Researcher: The target is the bacterial ATP synthase epsilon chain: MNNASFPLNIVTPAKIVKKDITYIRVKDETGFFGILKGHANFLTVLAPSLVYYTDSSGKEIFLAIDEGLLSVREGTVTITSKEVFESDDAEKLAEIIDNTLAKRDKSEMAFREMFEGIERSFMEKTIKLVKGRA

The starting minibinder is: MDEAFEVLEELADYIIELASELGDDDDDEDIDDLYDAFDDDPDSDFFVLLAVLIEAVRELQRRRRRRR

Computed backbone of the complex, before any changes:
Amino acid sequence: MNNASFPLNIVTPAKIVKKDITYIRVKDETGFFGILKGHANFLTVLAPSLVYYTDSSGKEIFLAIDEGLLSVREGTVTITSKEVFESDDAEKLAEIIDNTLAKRDKSEMAFREMFEGIERSFMEKTIKLVKGRA
Amino acid sequence: MDEAFEVLEELADYIIELASELGDDDDDEDIDDLYDAFDDDPDSDFFVLLAVLIEAVRELQRRRRRRR
Repeated sequence: MNNASFPLNIVTPAKIVKKDITYIRVKDETGFFGILKGHANFLTVLAPSLVYYTDSSGKEIFLAIDEGLLSVREGTVTITSKEVFESDDAEKLAEIIDNTLAKRDKSEMAFREMFEGIERSFMEKTIKLVKGRA
Repeated sequence: MDEAFEVLEELADYIIELASELGDDDDDEDIDDLYDAFDDDPDSDFFVLLAVLIEAVRELQRRRRRRR
């Protein structure tokens, strides 16, 4: 099955981003899972996590997602969250997260601690998986 | 931001559809509260409305696990 794409909408208070993607990895209370074209209708609560999607050109885009909702409805994936950061460069994403965490109050401390502890390791493992699969 | 709130409204409708598919539970006031939250204040903070929807989805997930 070649490059079968489907719509992804990312909705936050700041912006709405629309993409055509071929795969997205997300995390809910049961753990990490992936969504491909043709996934059945589905609705779940997203956990704060570092994940990624693959755009229609095959490029992997990293996402830092705060708690939110993921829906699949009639082939369209919609993520609605308080905050989503994205970058095609793991180091740039880490910089974005660091700058944003410096401005947050302590009510988001668990989210910040997760990203500080995971971001370095997650980025390295994600990069290795991509290279190992190429 | 009208488009973002329209997405939240569409999610609310979807939650209600999924609740109907799980069973005919007309006595469940948690789902009725979704209508009230959106009708009361269409200019409500996006974060507040999102939190309401998150709670509704958690309730749906509890019902899928629970038999009544």

Modeller: None of these binders has been made or tested, so every structure and outcome here is a prediction.

Researcher: The first variant changes the binder's L to K at position 11, E to Q at 17, F to H at 47 and V to I at 57. L11 grazes target L69, E17 pairs with target R73, F47 touches target K82, and V57 rests on target L43, T44, V45 and L69.

Modeller: It ranks far worse, with no reliable placement on the target. Burying a lysine or crowding position 57 could be responsible, but the effects can't be separated.

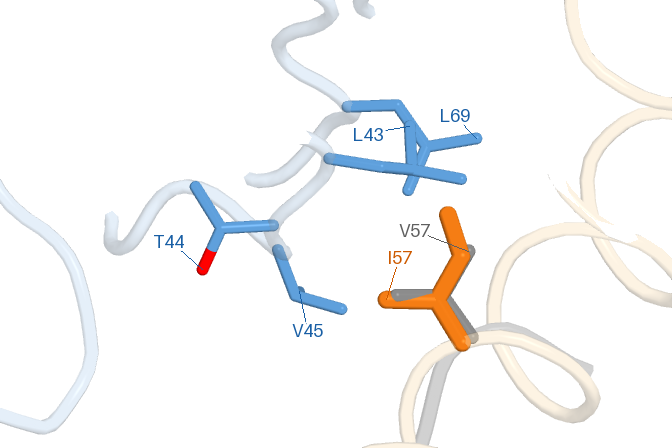
V to I at 57 overlaid on the earlier pose near L43, T44, V45 and L69, with the old side chain gray, the new orange and target residues blue. Each close-up shows one of several predicted models, with close polar atoms joined by dashes; the description keeps to bonds found in a majority of the models.

Researcher: What about V to A at position 7, in helix 1, and L to V at 53, in helix 3? They touch target V11 and L69, respectively.

Modeller: This ranks far worse, and the binding position becomes uncertain. Shortening both side chains probably leaves hydrophobic gaps.

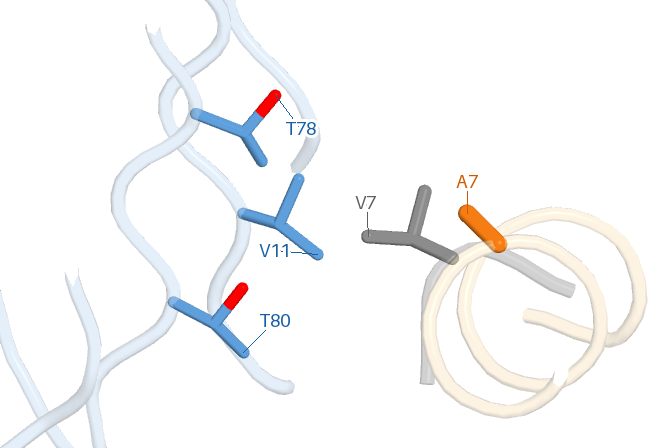
V to A at 7 on the earlier pose, near target V11, T78 and T80.

Researcher: In helix 1, take E to D at position 10, I to V at 15 and E to V at 17. E10 skims target R73, E17 pairs with it, and I15 touches target L43.

Modeller: The ranking holds about level, so the starting design stays. V15 meets target M123 and V17 loses the salt bridge, which may be dispensable or offset by new contacts elsewhere.

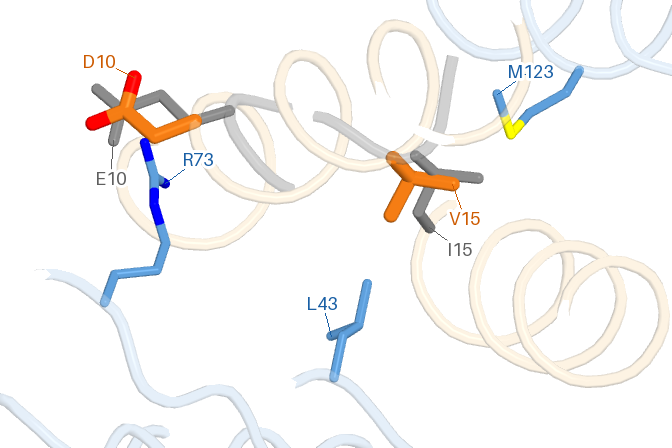
I to V at 15 and E to D at 10, with target L43, R73 and M123.

Researcher: And F to M at position 5, Y to Q at 14 and I to A at 15? F5 has no steady partner and I15 touches target L43. Y14 lies against target L43, S71 and R73, hydrogen-bonding to the F42 and V72 backbone.

Modeller: That ranks better and becomes the working design. The binder shifts, Q14 hydrogen-bonds to target S71 while still touching R73, and A15 only brushes L43. Less bulk may let helix 1 settle, though no single substitution can take the credit.

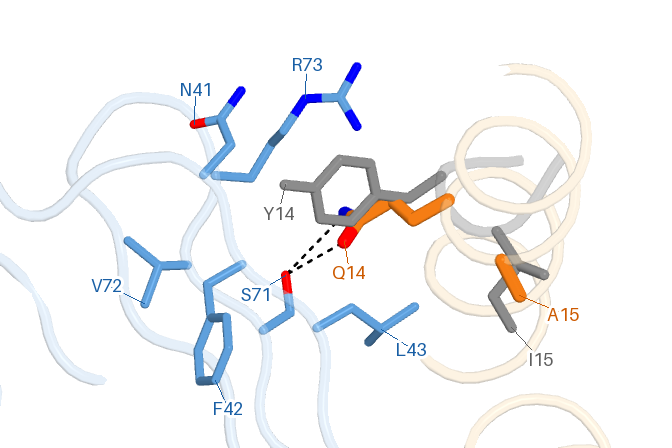
Y to Q at 14 and I to A at 15, near target F42, L43, S71 and R73.

Researcher: Consider A to V at position 4, F to S at 47 and R to M at 64. On the target, A4 grazes V11 to P13, F47 contacts P13 and K82, and R64 skims F42.

Modeller: It ranks about the same and isn't kept. V4 gains packing on target V11, K15 and I16, while S47 and M64 touch little. Gains and losses may cancel.

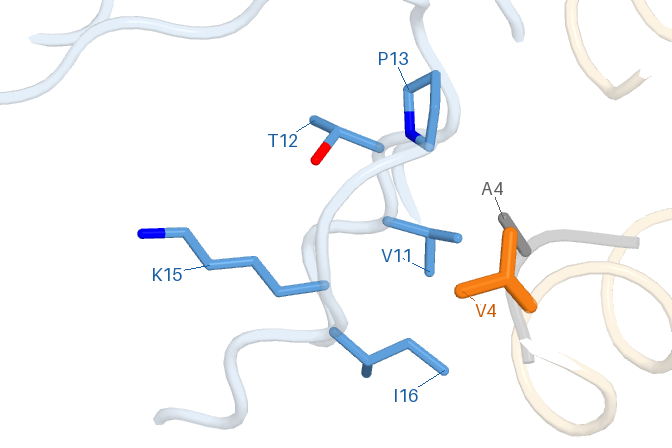
A to V at 4, beside target V11, K15 and I16.

Researcher: How about Q to W at position 14 and V to Q at 57? Q14 bonds to target S71, and V57 covers the patch around target L43 and V45.

Modeller: The pair ranks worse. W14 spreads onto target N41 and F42 but loses the S71 bond. Q57 bonds to the target's L43 backbone but leaves L69. Possibly the ring is too bulky, or the amide too polar for that patch.

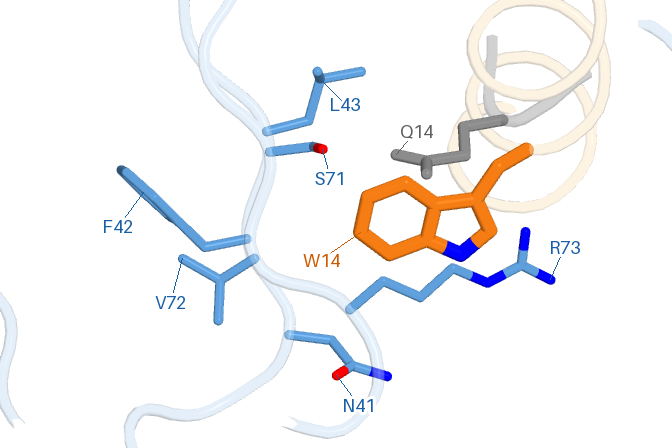
Q to W at 14, near target N41, F42, S71 and R73.

Researcher: Take M to S at position 1, E to Q at 6, D to T at 43 and F to N at 47. Only F47 has steady target contacts, with P13 and K82.

Modeller: This ranks better, and all four carry forward. N47 retains target K82, and neighboring F46 regains target T12. The ring at 47 seems unnecessary, but the contacts don't reveal which substitution helps.

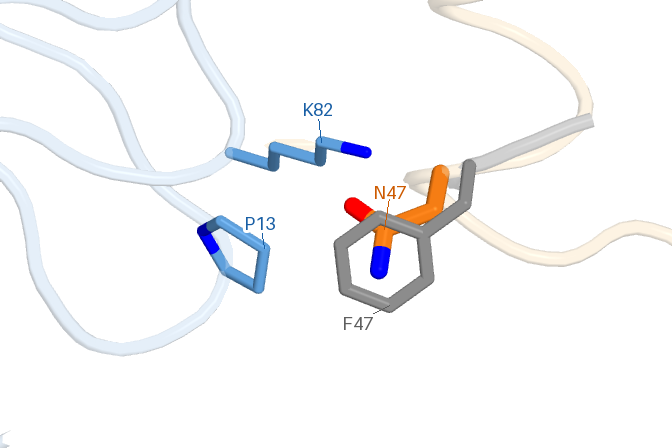
F to N at 47, with target P13 and K82.

Researcher: What of Q to K at position 14 and I to L at 54? Q14 sits by target S71 and R73, and I54 lies on target V45 and E67 to L69.

Modeller: The result ranks far worse. K14 loses the S71 bond and brings positive charge near target R73, so repulsion is a plausible cause. L54 keeps the same partners, although its different shape may also matter.

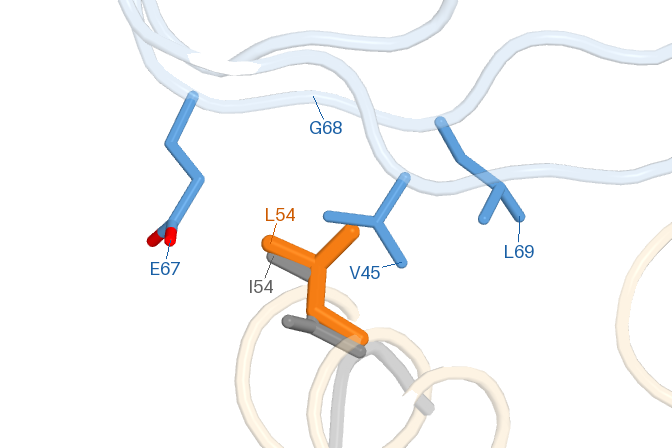
I to L at 54, against target V45, E67, G68 and L69.

Researcher: And D to Q at position 32 alone? This helix 2 aspartate has no steady target contact.

Modeller: It ranks better and joins the working design. The pose moves, but Q32 has no partner either, so contacts don't explain the gain. Easing repulsion within the binder's acidic stretch is one possibility.

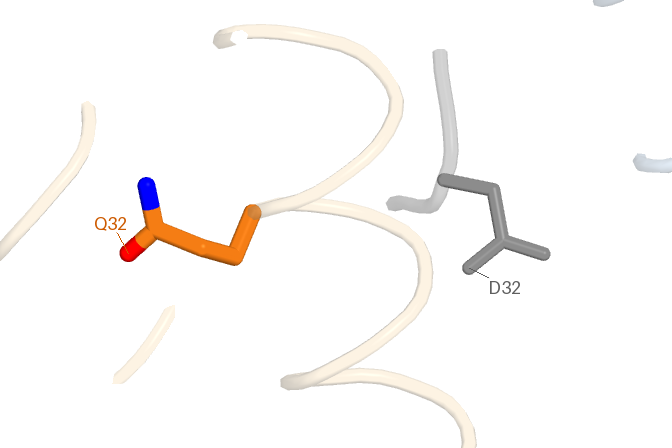
D to Q at 32, with no target residue close enough to draw.

Researcher: Suppose we have S to D at loop position 44 and Q to E at 61, in helix 3. S44 has no target partner, while Q61 hydrogen-bonds to target T44.

Modeller: That ranks worse. E61 keeps the bond but sits near target D28 and E29, which probably repel it. The binder's D44 stays out of contact.

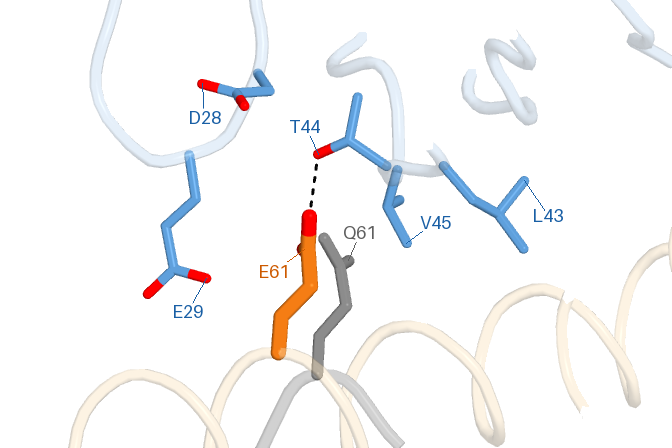
Q to E at 61, near target D28, E29 and T44.

Researcher: What about R to K at position 65, late in helix 3? R65 packs against target E29 and forms a salt bridge with it.

Modeller: The ranking is essentially unchanged, and arginine stays. Lysine preserves the bridge, suggesting either positive side chain serves.

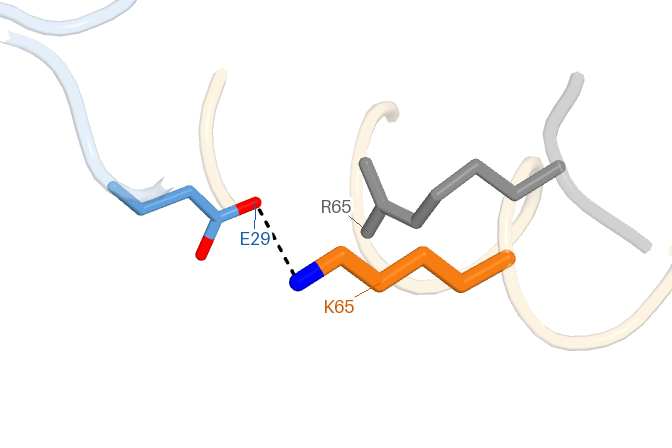
R to K at 65, beside target E29.

Researcher: In the same helix, take L to M at position 50, V to M at 52 and R to F at 63. Only L50 steadily touches the target, at L69, T80 and S81.

Modeller: Together they rank worse. M50 trades target L69 for K82, and F46 slips off target T80. Branched leucine may fill this spot more snugly, though the other substitutions could contribute.

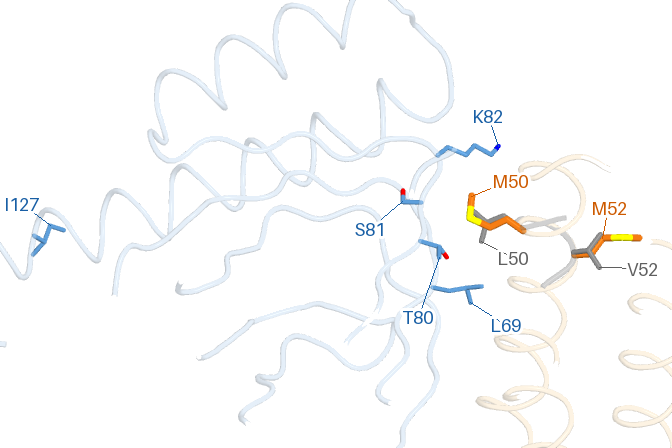
L to M at 50 and V to M at 52, with target L69, T80, S81, K82 and I127.

Researcher: How about S to R at position 20, in helix 1, and D to A at 33, in helix 2? Neither old residue has a steady target partner.

Modeller: The variant ranks better, and both are kept. A33 rests on target V130 and L34 reaches target M123, while R20 has no partner. Removing the aspartate may let helix 2 lie against this hydrophobic target helix.

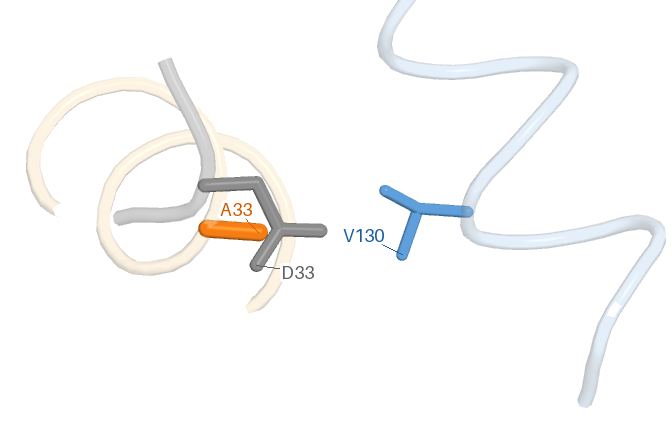
D to A at 33, beside target V130.

Researcher: Consider L to D at position 18, Q to A at 61 and R to A at 66. Q61 now bonds to the target's L43 backbone, and the others lack steady contacts.

Modeller: This ranks worse. Alanine can't make that hydrogen bond, and D18 puts a charge at the edge of hydrophobic target L43. Either could be costly.

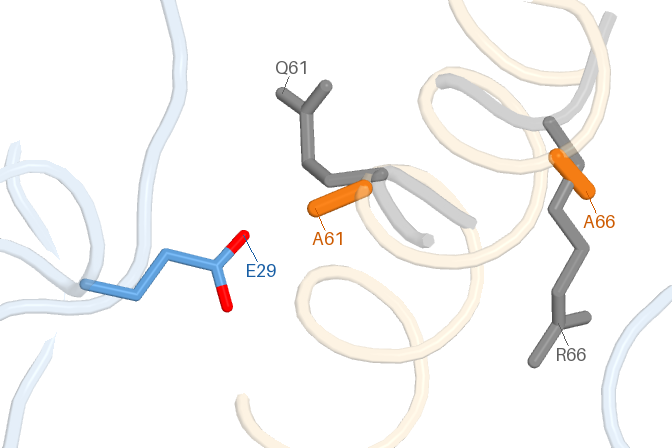
Q to A at 61 and R to A at 66, with target E29.

Researcher: And A to I at position 37 with A to D at 51? A37, in helix 2, has no target partner, and A51, in helix 3, grazes target E119.

Modeller: They rank worse, even though D51 forms a salt bridge with target K82 and touches F111. The binder shifts and L34 loses target M123 and T126, which may outweigh the new bridge.

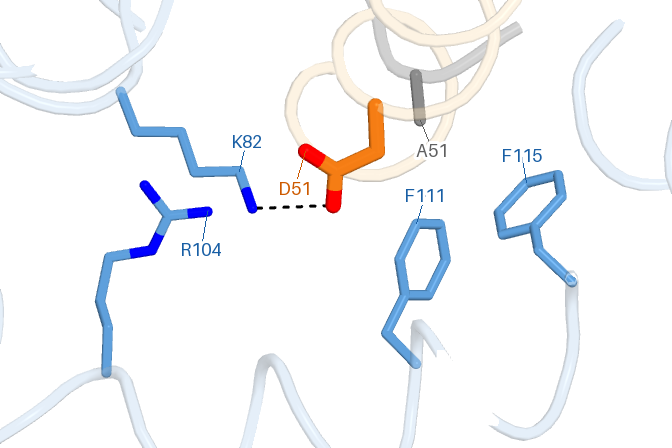
A to D at 51, near target K82, R104, F111 and F115.

Researcher: What of S to R at position 1 and F to K at 46? S1 skims target P13, and F46, early in helix 3, covers target V11 to P13 and T80.

Modeller: The design ranks far worse. R1 has no partner and K46 merely brushes target P13. Losing the ring's broad packing is the likeliest cause.

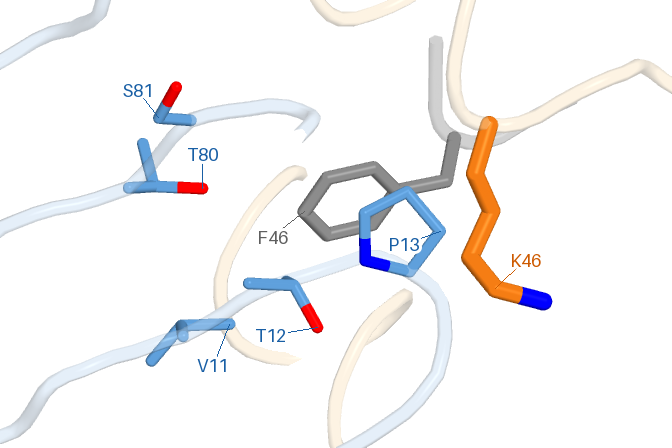
F to K at 46, near target V11, T12, P13 and T80.

Researcher: Take M to K at position 5 and Q to A at 61. M5 has no steady target contact, and Q61 bonds to the target's L43 backbone.

Modeller: It ranks worse. K5 finds no partner and A61 only grazes target E29. The lost hydrogen bond again looks costly, though this substitution never appears alone.

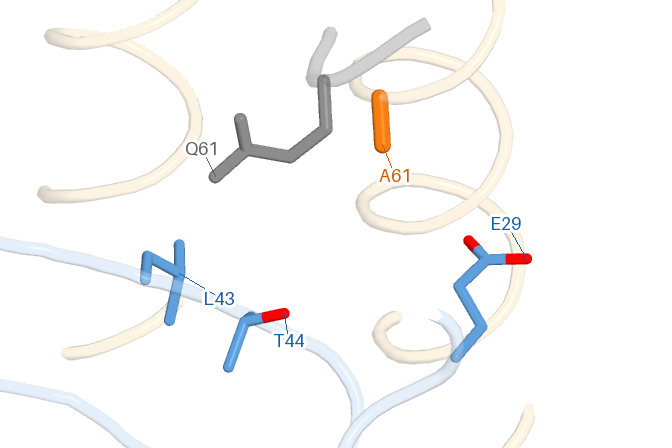
Q to A at 61, near target E29, L43 and T44.

Researcher: Which design is best overall?

Modeller: The working design that gained R20 and A33, which also carries S1, M5, Q6, Q14, A15, Q32, T43 and N47. It ranks far better than the start, with a confidently predicted interface: SDEAMQVLEELADQAIELARELGDDDDDEDIQALYDAFDDDPTSDFNVLLAVLIEAVRELQRRRRRRR

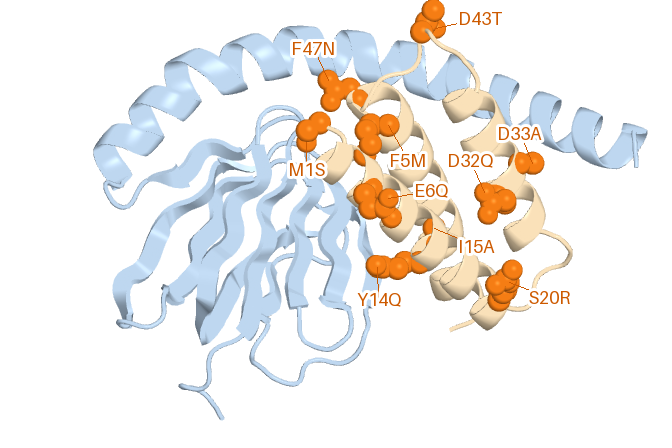
The final complex, with the target pale blue, the binder pale orange and changed side chains as orange spheres.

Researcher: What does this target want from a binder?

Modeller: The predictions favor hydrophobic side chains along its strands: the binder's F46 on V11 to P13 and T80, and L50, I54 and V57 around L69, supported by V7 and L11. Binder A33, L34 and F38 form a second patch on the target helix spanning F122 to V130.

At the edges, they favor neutral glutamines at binder positions 14 and 61, a neutral residue at 32, and positive charges at 58 and 65, facing target E67 and E29. Binder E3, E17 and D30 pair with target K18, R73 and K131, though E17 may be replaceable.

They disfavor shrinking the hydrophobic contacts or making them polar, and placing positive charge by target R73 or negative charge by target D28 and E29. Most substitutions come in groups, so these individual preferences remain inferences.